Q: A phenylalanine on a loop, beside a largely helical surface, is the landmark of this site on a co-chaperone DjlA N-terminal domain-containing protein from Bacteroidota.

The target sequence is: MNTSNQTPYHLFCFVYLGFAQLSNKDFIEKEIDEIQKKIAVWMNLNPSNILEFNKIMDETINWYQSIKENERLESVLEIARSMNAIDSFTLENKKTFLSDIRDIAVADGRFNSDEKHLHDRIAKELGINMMTIDKNTRKKLGY

The starting design, a 72-residue minibinder, is: DEEKARLNRYYILFVARQALPALESEPRRVAAQPETARRIREVAEAILRERDNERIVRLGEELVRLLEEWLA

Structure prediction before any mutation:
Amino acid sequence: MNTSNQTPYHLFCFVYLGFAQLSNKDFIEKEIDEIQKKIAVWMNLNPSNILEFNKIMDETINWYQSIKENERLESVLEIARSMNAIDSFTLENKKTFLSDIRDIAVADGRFNSDEKHLHDRIAKELGINMMTIDKNTRKKLGY
Amino acid sequence: DEEKARLNRYYILFVARQALPALESEPRRVAAQPETARRIREVAEAILRERDNERIVRLGEELVRLLEEWLA
């Protein structure tokens, strides 16, 4: 994967894909549908950027699949940590990102303990302590 | 592989679903290139009806080429 052309959306999509695949050891249709919706929202998808959306999805899927299965967890956590370097990725954006991951997790109606653990690990990489975040956000993330 | 083809299918379906309202929102662009717009509609609708992953991928490649032409 060529990192010189990466966007924040590639990083978001990578972490979303990794969360979905690592939590279930497979990709579930309802979770993939939710990932696409979340990326479309981040990008403010419209006719002028539909080709960019297609490119980001294709490139990120190729990128994720190029990583050996036993390296994917560390890669997901490392990419999540690297998102802290994005100046425009504010605390409010981090909360939204973590809420997106919860929406992906519950897309098939389940948010099990393994998913909660991985979600918490991703939050820690973003510098978010789930026990000290505000009450409404904590409820929304299933804590 | 099969996992990649299945993942490609999902975002290609999503792009096809977005292309149809894009045509409705761009009437001047449609009027400027009516044959390309007609082909986009036909291909997007074919994608949404198709069940075979390999055919969806091939139709998706054509849809991208048509969108590149239309949005150029």

How do they fit together?

A: All structures and binding changes here are computed predictions, not measurements. The binder's first helix supplies most of the interface, running from the target's loop at Phe27, past Ile32, Ile61 and Phe53, to Pro47. Its fourth helix rests against target Leu51. Each trial mutates the best design so far, called the template, and is compared with it.

Q: How would you characterise the effect of Phe14 to Lys together with Val64 to Met?

A: Predicted binding is greatly impaired. In the template, binder Phe14 sits on the first helix against target Gln36, Ala40, Leu45 and Phe53, while Val64, on the fourth, only grazes target Leu51 and Asn54. The variant has no reliable placement on the target, so its contacts are unknown. A charge in place of a ring probably suits that mostly nonpolar patch poorly, but the two mutations cannot be judged separately. Neither is kept.

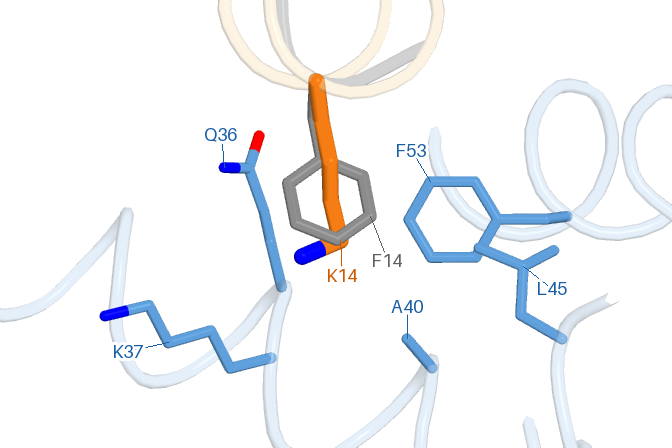
Phe14 to Lys, overlaid on the template's pose, with the old side chain gray, the new one orange, and target Gln36, Lys37, Ala40, Leu45 and Phe53 blue. These views use one predicted model apiece and draw its polar contacts as dashes; some don't hold up in repeat predictions, and the text doesn't count them.

Q: Would ordering Leu67 to Asn give me a better binder than I have now?

A: No, it is predicted to be far worse, so the template stays. Binder Leu67 lies on the fourth helix against target Leu51, and with asparagine there, no dependable complex emerges. The likely reason is that a small polar amide cannot replace the hydrophobic contact between leucines.

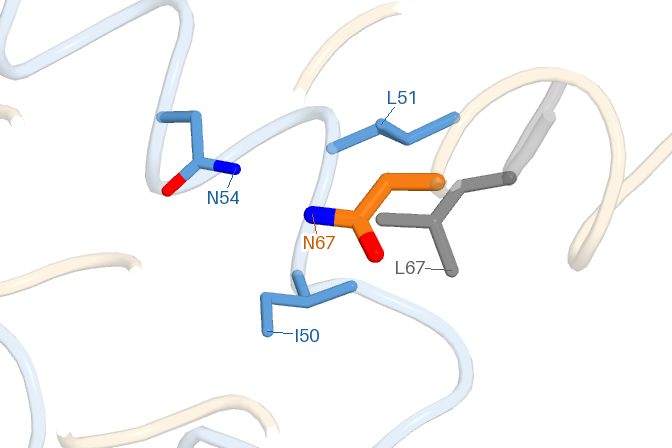
Leu67 to Asn, beside target Ile50, Leu51 and Asn54.

Q: Does Glu3 to Tyr hurt or help binding?

A: It hurts in the prediction and is dropped. Binder Glu3, early in the first helix, leans on target Phe27, and tyrosine does the same. Farther along, binder Glu26 gains contact with target Pro47. These contacts don't explain the decline, but pairing aromatic rings is evidently no automatic gain.

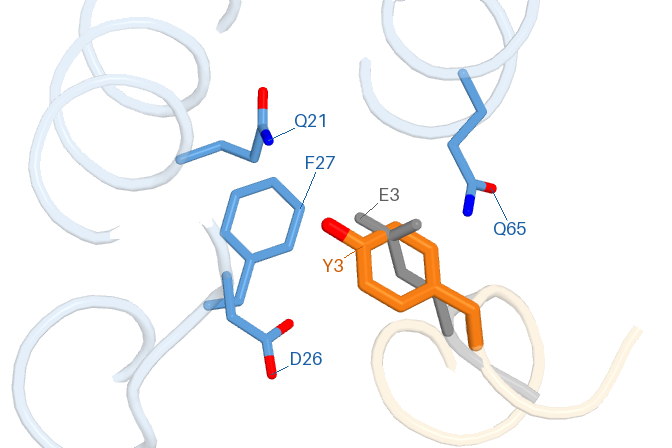
Glu3 to Tyr, with target Gln21, Asp26, Phe27 and Gln65.

Q: What is the binding outcome of Leu7 to Phe with Val64 to Ile?

A: Modelled binding is severely impaired, and the starting design remains the template. Binder Leu7, on the first helix, nestles among target Phe27, Ile32 and Ile61, whereas binder Val64 is peripheral. The variant cannot be placed with confidence. Phenylalanine may be too bulky for that hydrophobic cluster, though the isoleucine could also contribute.

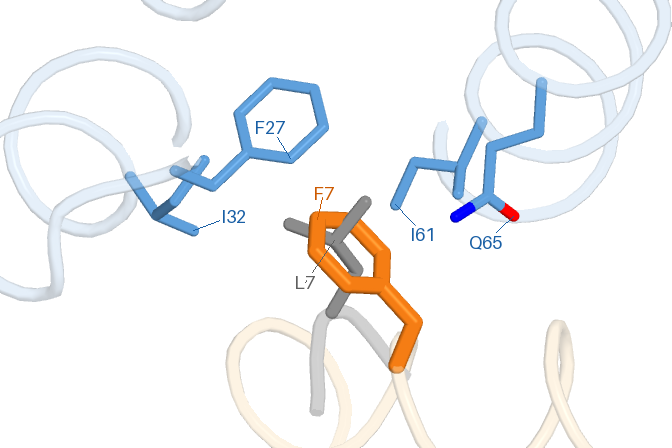
Leu7 to Phe, among target Phe27, Ile32, Ile61 and Gln65.

Q: Would I get a better binder by ordering Asp1 to Ser with Ser25 to Thr?

A: Yes, a better one is predicted, and both mutations enter the template. Binder position 1 makes no lasting target contact as either residue. Position 25, at the end of the first helix, just brushes target Pro47 before and after. Binder Glu26 now meets that proline, but it also does so in the poorer Tyr3 variant. The cause of the gain is unclear, and neither mutation can take sole credit.

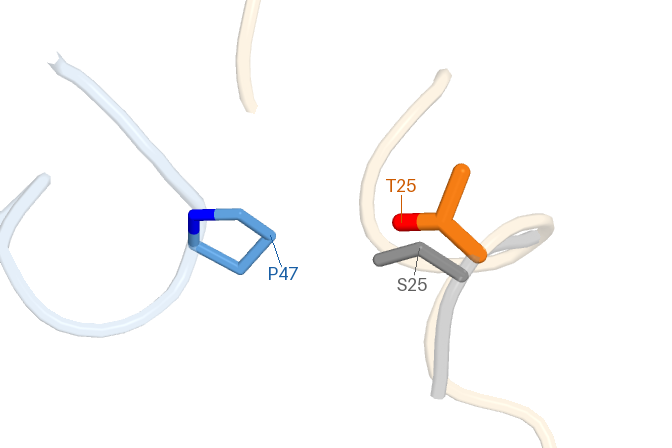
Ser25 to Thr, near target Pro47.

Q: Does Arg9 to His help or hurt?

A: Neither, as predicted binding is about the same. Binder Arg9, on the first helix, only skims target Glu29, and histidine has no consistent contact. Despite their opposite charges, the arginine and glutamate seem to add little as a pair. The template keeps Arg9.

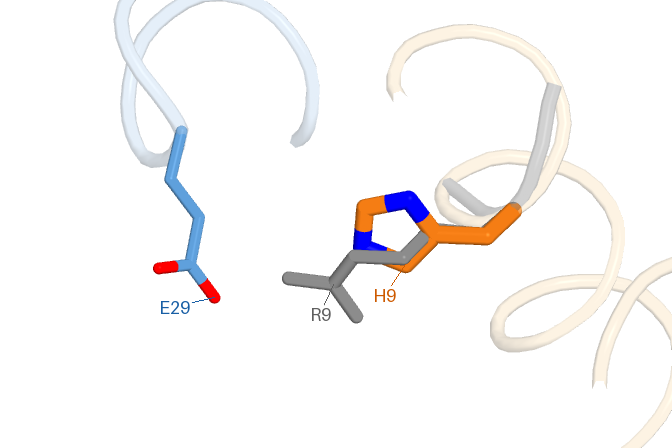
Arg9 to His, near target Glu29.

Q: Characterise what Lys4 to Leu does to binding.

A: Predicted binding is greatly improved, and Leu4 joins the template. Binder Lys4, on the first helix, hydrogen-bonds to target Asn62. Leucine gives that up and lies against target Gln65. Next door, binder Glu3 gains packing with Gln65 and a salt bridge to target Arg72. A nonpolar side chain may settle this end of the helix better, positioning its neighbour for the charge pair.

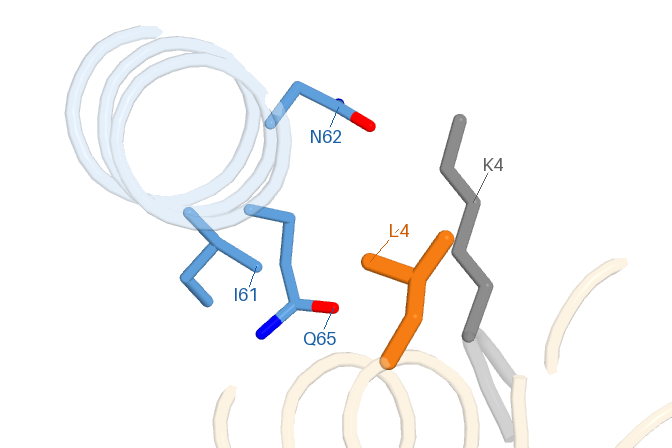
Lys4 to Leu, with target Ile61, Asn62 and Gln65.

Q: Would ordering Leu7 to Met with Thr25 to Glu improve on what I have?

A: No, expect a far worse binder, so neither is carried forward. Binder Met7 still touches target Phe27, Ile32 and Ile61, Glu25 makes fuller contact with target Pro47, and binder Val15 reaches target Ile50. However, binder Glu3 loses its salt bridge to target Arg72, and binder Leu4 leaves target Gln65. The helix may gain contact at one end at the expense of the other, and either mutation could be responsible.

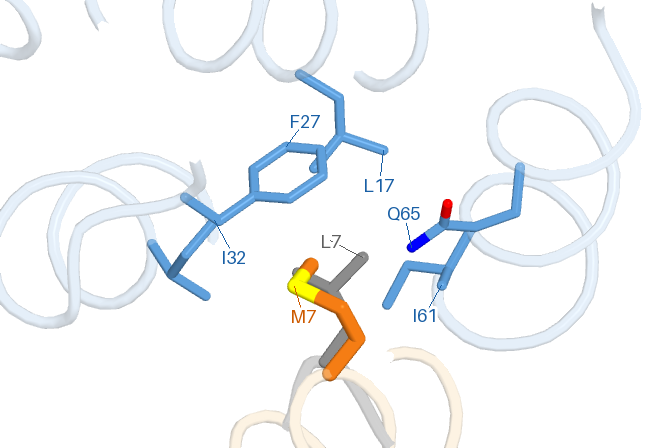
Leu7 to Met, with target Leu17, Phe27, Ile32, Ile61 and Gln65.

Q: Say whether Tyr11 to Asp with Val64 to Ser hurts or helps.

A: It hurts badly in the prediction, and the template stands. Binder Tyr11, midway along the first helix, lies across target Asn54, Met57, Asp58 and Ile61. It hydrogen-bonds to Asp58 and has a backbone hydrogen bond with target Gln36. The variant finds no trustworthy binding position. A short aspartate would plausibly lose that packing and repel Asp58, although the serine at binder position 64 may share the blame.

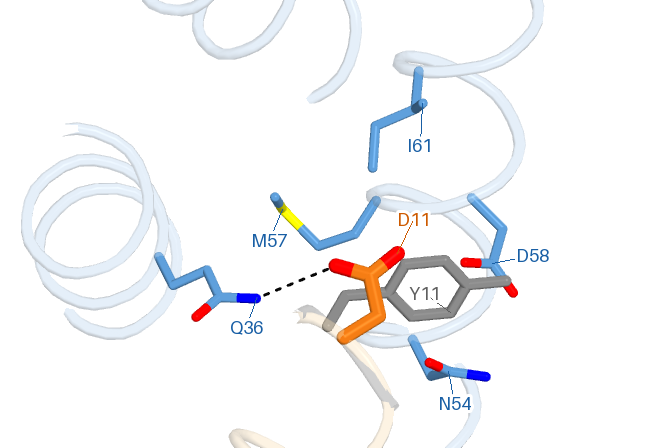
Tyr11 to Asp, with target Gln36, Asn54, Met57, Asp58 and Ile61.

Q: How does binding fare with Arg6 to His?

A: It is predicted to be strongly impaired, so Arg6 stays. From the binder's first helix, this arginine forms a salt bridge with target Asp26 and a hydrogen bond to the backbone of target Phe27. Histidine holds no stable contact, and binder Glu3 also loses its grip on target Phe27 and Gln65. Being shorter and mostly uncharged, histidine probably cannot anchor the helix to this loop.

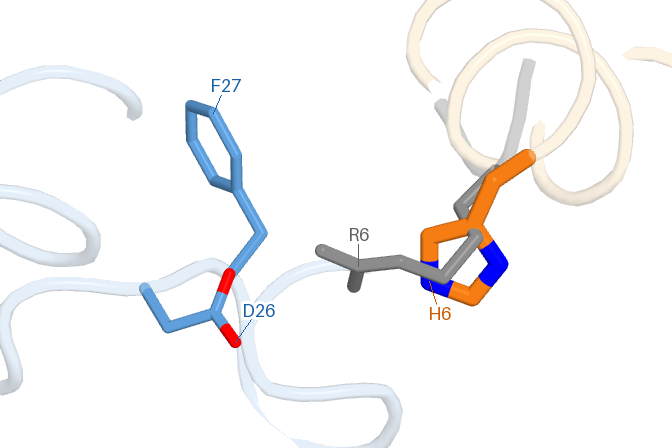
Arg6 to His, beside target Asp26 and Phe27.

Q: If I order Tyr10 to Phe, do I get a better binder?

A: No, a worse one is predicted, and the template keeps Tyr10. Either ring, projecting from the binder's first helix, rests on target Glu29 and Ile32. With phenylalanine, though, binder Glu3 and Leu4 lose their respective links to target Arg72 and Gln65. The hydroxyl may suit this partly polar spot, but the local contacts don't show why its removal matters.

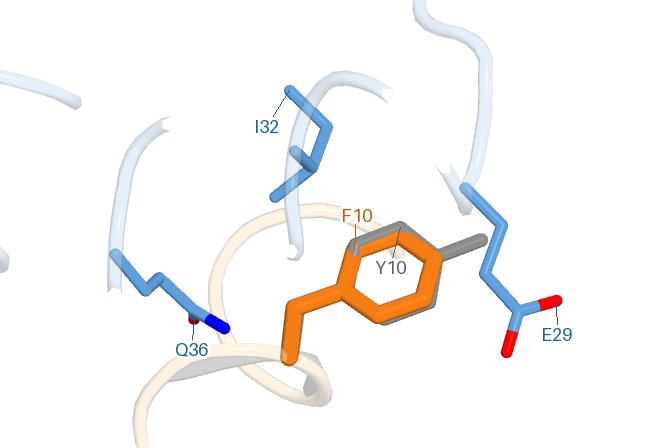
Tyr10 to Phe, with target Glu29, Ile32 and Gln36.

Q: Is Gln18 to Met a help or a hindrance?

A: A large hindrance to predicted binding, and it is not kept. Both side chains reach target Leu45 from the binder's first helix. The difference appears several turns away, where binder Glu3 loses contact with target Phe27 and Gln65, including its hydrogen bond to the latter. A shift of the helix is conceivable, but the contact at position 18 offers no explanation.

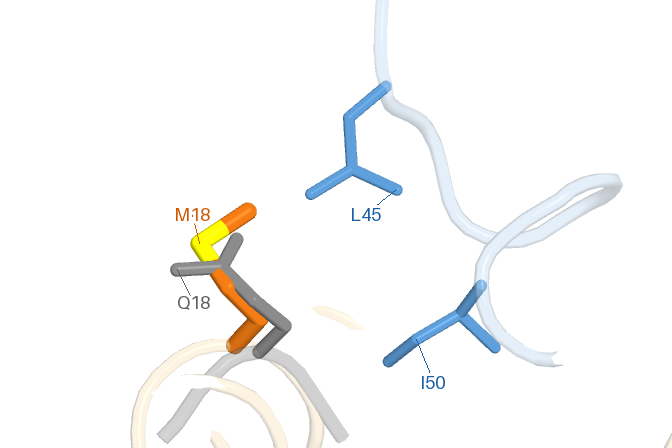
Gln18 to Met, beside target Leu45 and Ile50.

Q: Describe the binding outcome of Leu67 to Glu.

A: Computed binding is greatly impaired, leaving the template as it is. The mutation replaces the binder leucine that meets target Leu51, and the resulting complex is too uncertain to interpret. Neutral asparagine and charged glutamate both fare badly here, which suggests that the shared problem is the loss of hydrophobic packing.

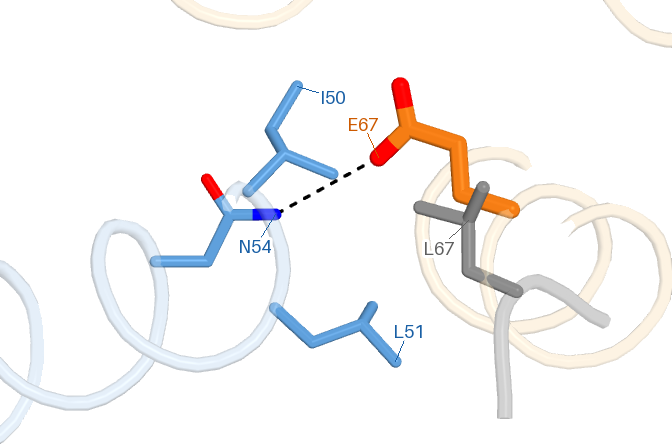
Leu67 to Glu, beside target Ile50, Leu51 and Asn54.

Q: Would ordering Ala44 to Ser give me a better binder?

A: Yes, according to the prediction, and Ser44 becomes part of the template. This position is on the binder's third helix, and neither alanine nor serine maintains contact with the target. Any effect is presumably indirect, and the contacts do not account for it.

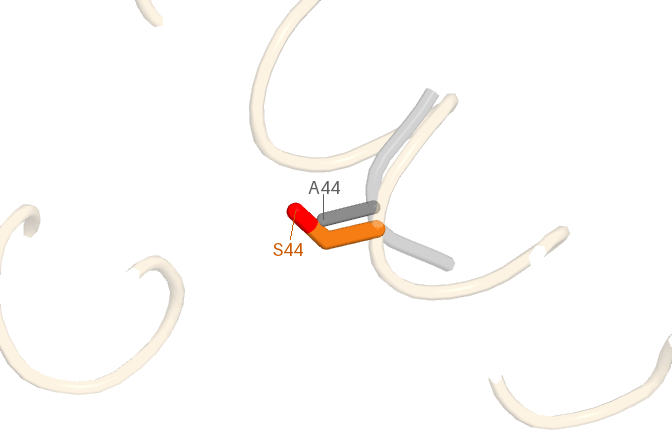
Ala44 to Ser, with no target residue near enough to be drawn.

Q: Does Leu4 to Val hurt or help?

A: It hurts predicted binding greatly, so Leu4 remains. Valine still touches target Gln65, and binder Phe14 picks up contact with target Leu45, but the salt bridge from binder Glu3 to target Arg72 disappears. Being nonpolar is apparently not enough here. Valine is shorter than leucine and branches next to the backbone, which tends to suit helices less well, and either difference could disturb this end of the interface.

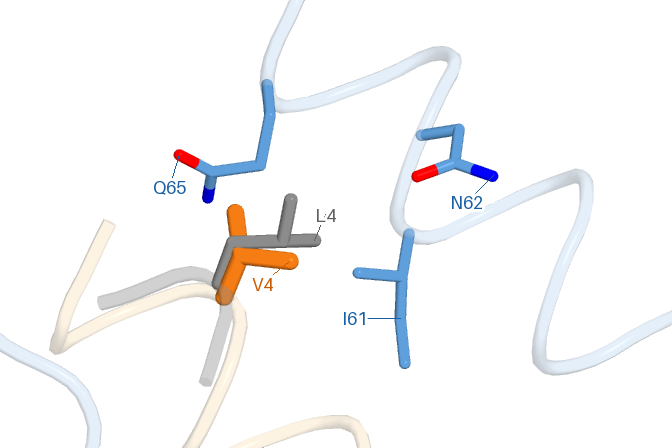
Leu4 to Val, with target Ile61, Asn62 and Gln65.

Q: How would you characterise Tyr11 to Arg?

A: Predicted binding is improved, and Arg11 goes into the template. The binder's arginine keeps tyrosine's packing against target Met57, Asp58 and Ile61, while forming a salt bridge with Asp58 and a hydrogen bond to target Asn54. The backbone hydrogen bond with target Gln36 passes to binder Tyr10, and binder Gln18 loses contact with target Ile50. Arginine probably fits because its long carbon chain covers the nonpolar surface while its positive tip complements the aspartate.

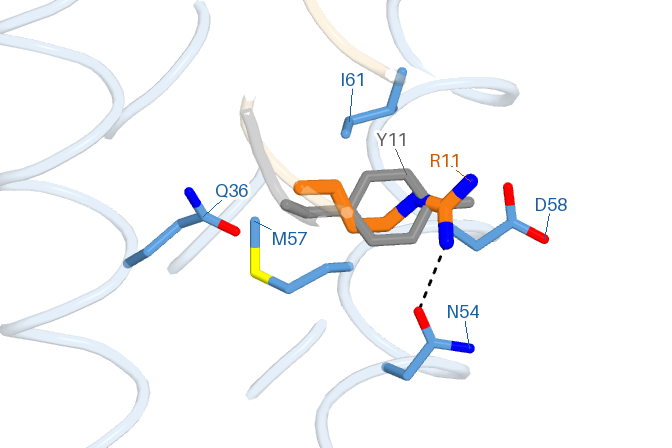
Tyr11 to Arg, with target Gln36, Asn54, Met57, Asp58 and Ile61.

Q: Which design is best overall?

A: The one carrying Asp1 to Ser, Lys4 to Leu, Tyr11 to Arg, Ser25 to Thr and Ala44 to Ser. It is predicted to bind far better than the starting design, with a confidently modelled interface in which binder Ser1 now hydrogen-bonds to target Gln65.

Its sequence is: SEELARLNRYRILFVARQALPALETEPRRVAAQPETARRIREVSEAILRERDNERIVRLGEELVRLLEEWLA

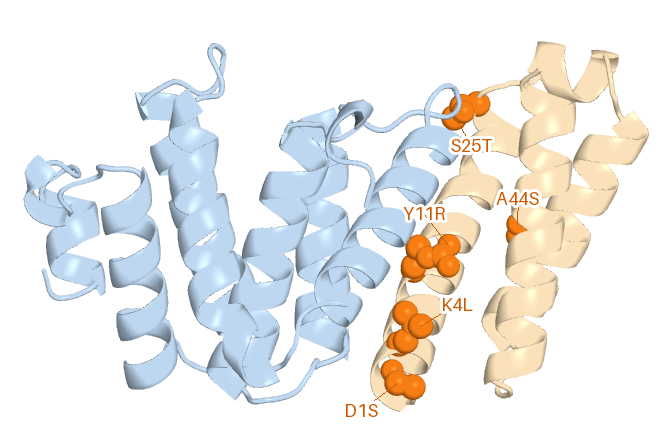
The whole final complex, with the target pale blue, the binder pale orange and the side chains that differ from the start as orange spheres.

Q: What does this target want from a binder?

A: The predictions favor a helix that combines hydrophobic packing with well-placed charges. Binder Arg6 pairs with target Asp26, Arg11 with target Asp58, and Glu3 with target Arg72. Binder position 4 does best with leucine against target Gln65, and the fourth helix appears to need a hydrophobic residue, Leu67, against target Leu51.

They also favor keeping binder Leu7 in the cluster around target Phe27, keeping binder Phe14 against target Phe53, and avoiding an acid opposite target Asp58, though those lessons come from paired mutations. Binder Ser44, and Ser1 with Thr25, are favored for unclear reasons.

The predictions argue against polar residues at binder position 67, histidine at 6 and tyrosine at 3. They also disfavor seemingly mild swaps to Val4, Phe10 or Met18, each of which keeps its local packing while binder Glu3 loses part of its hold on the target.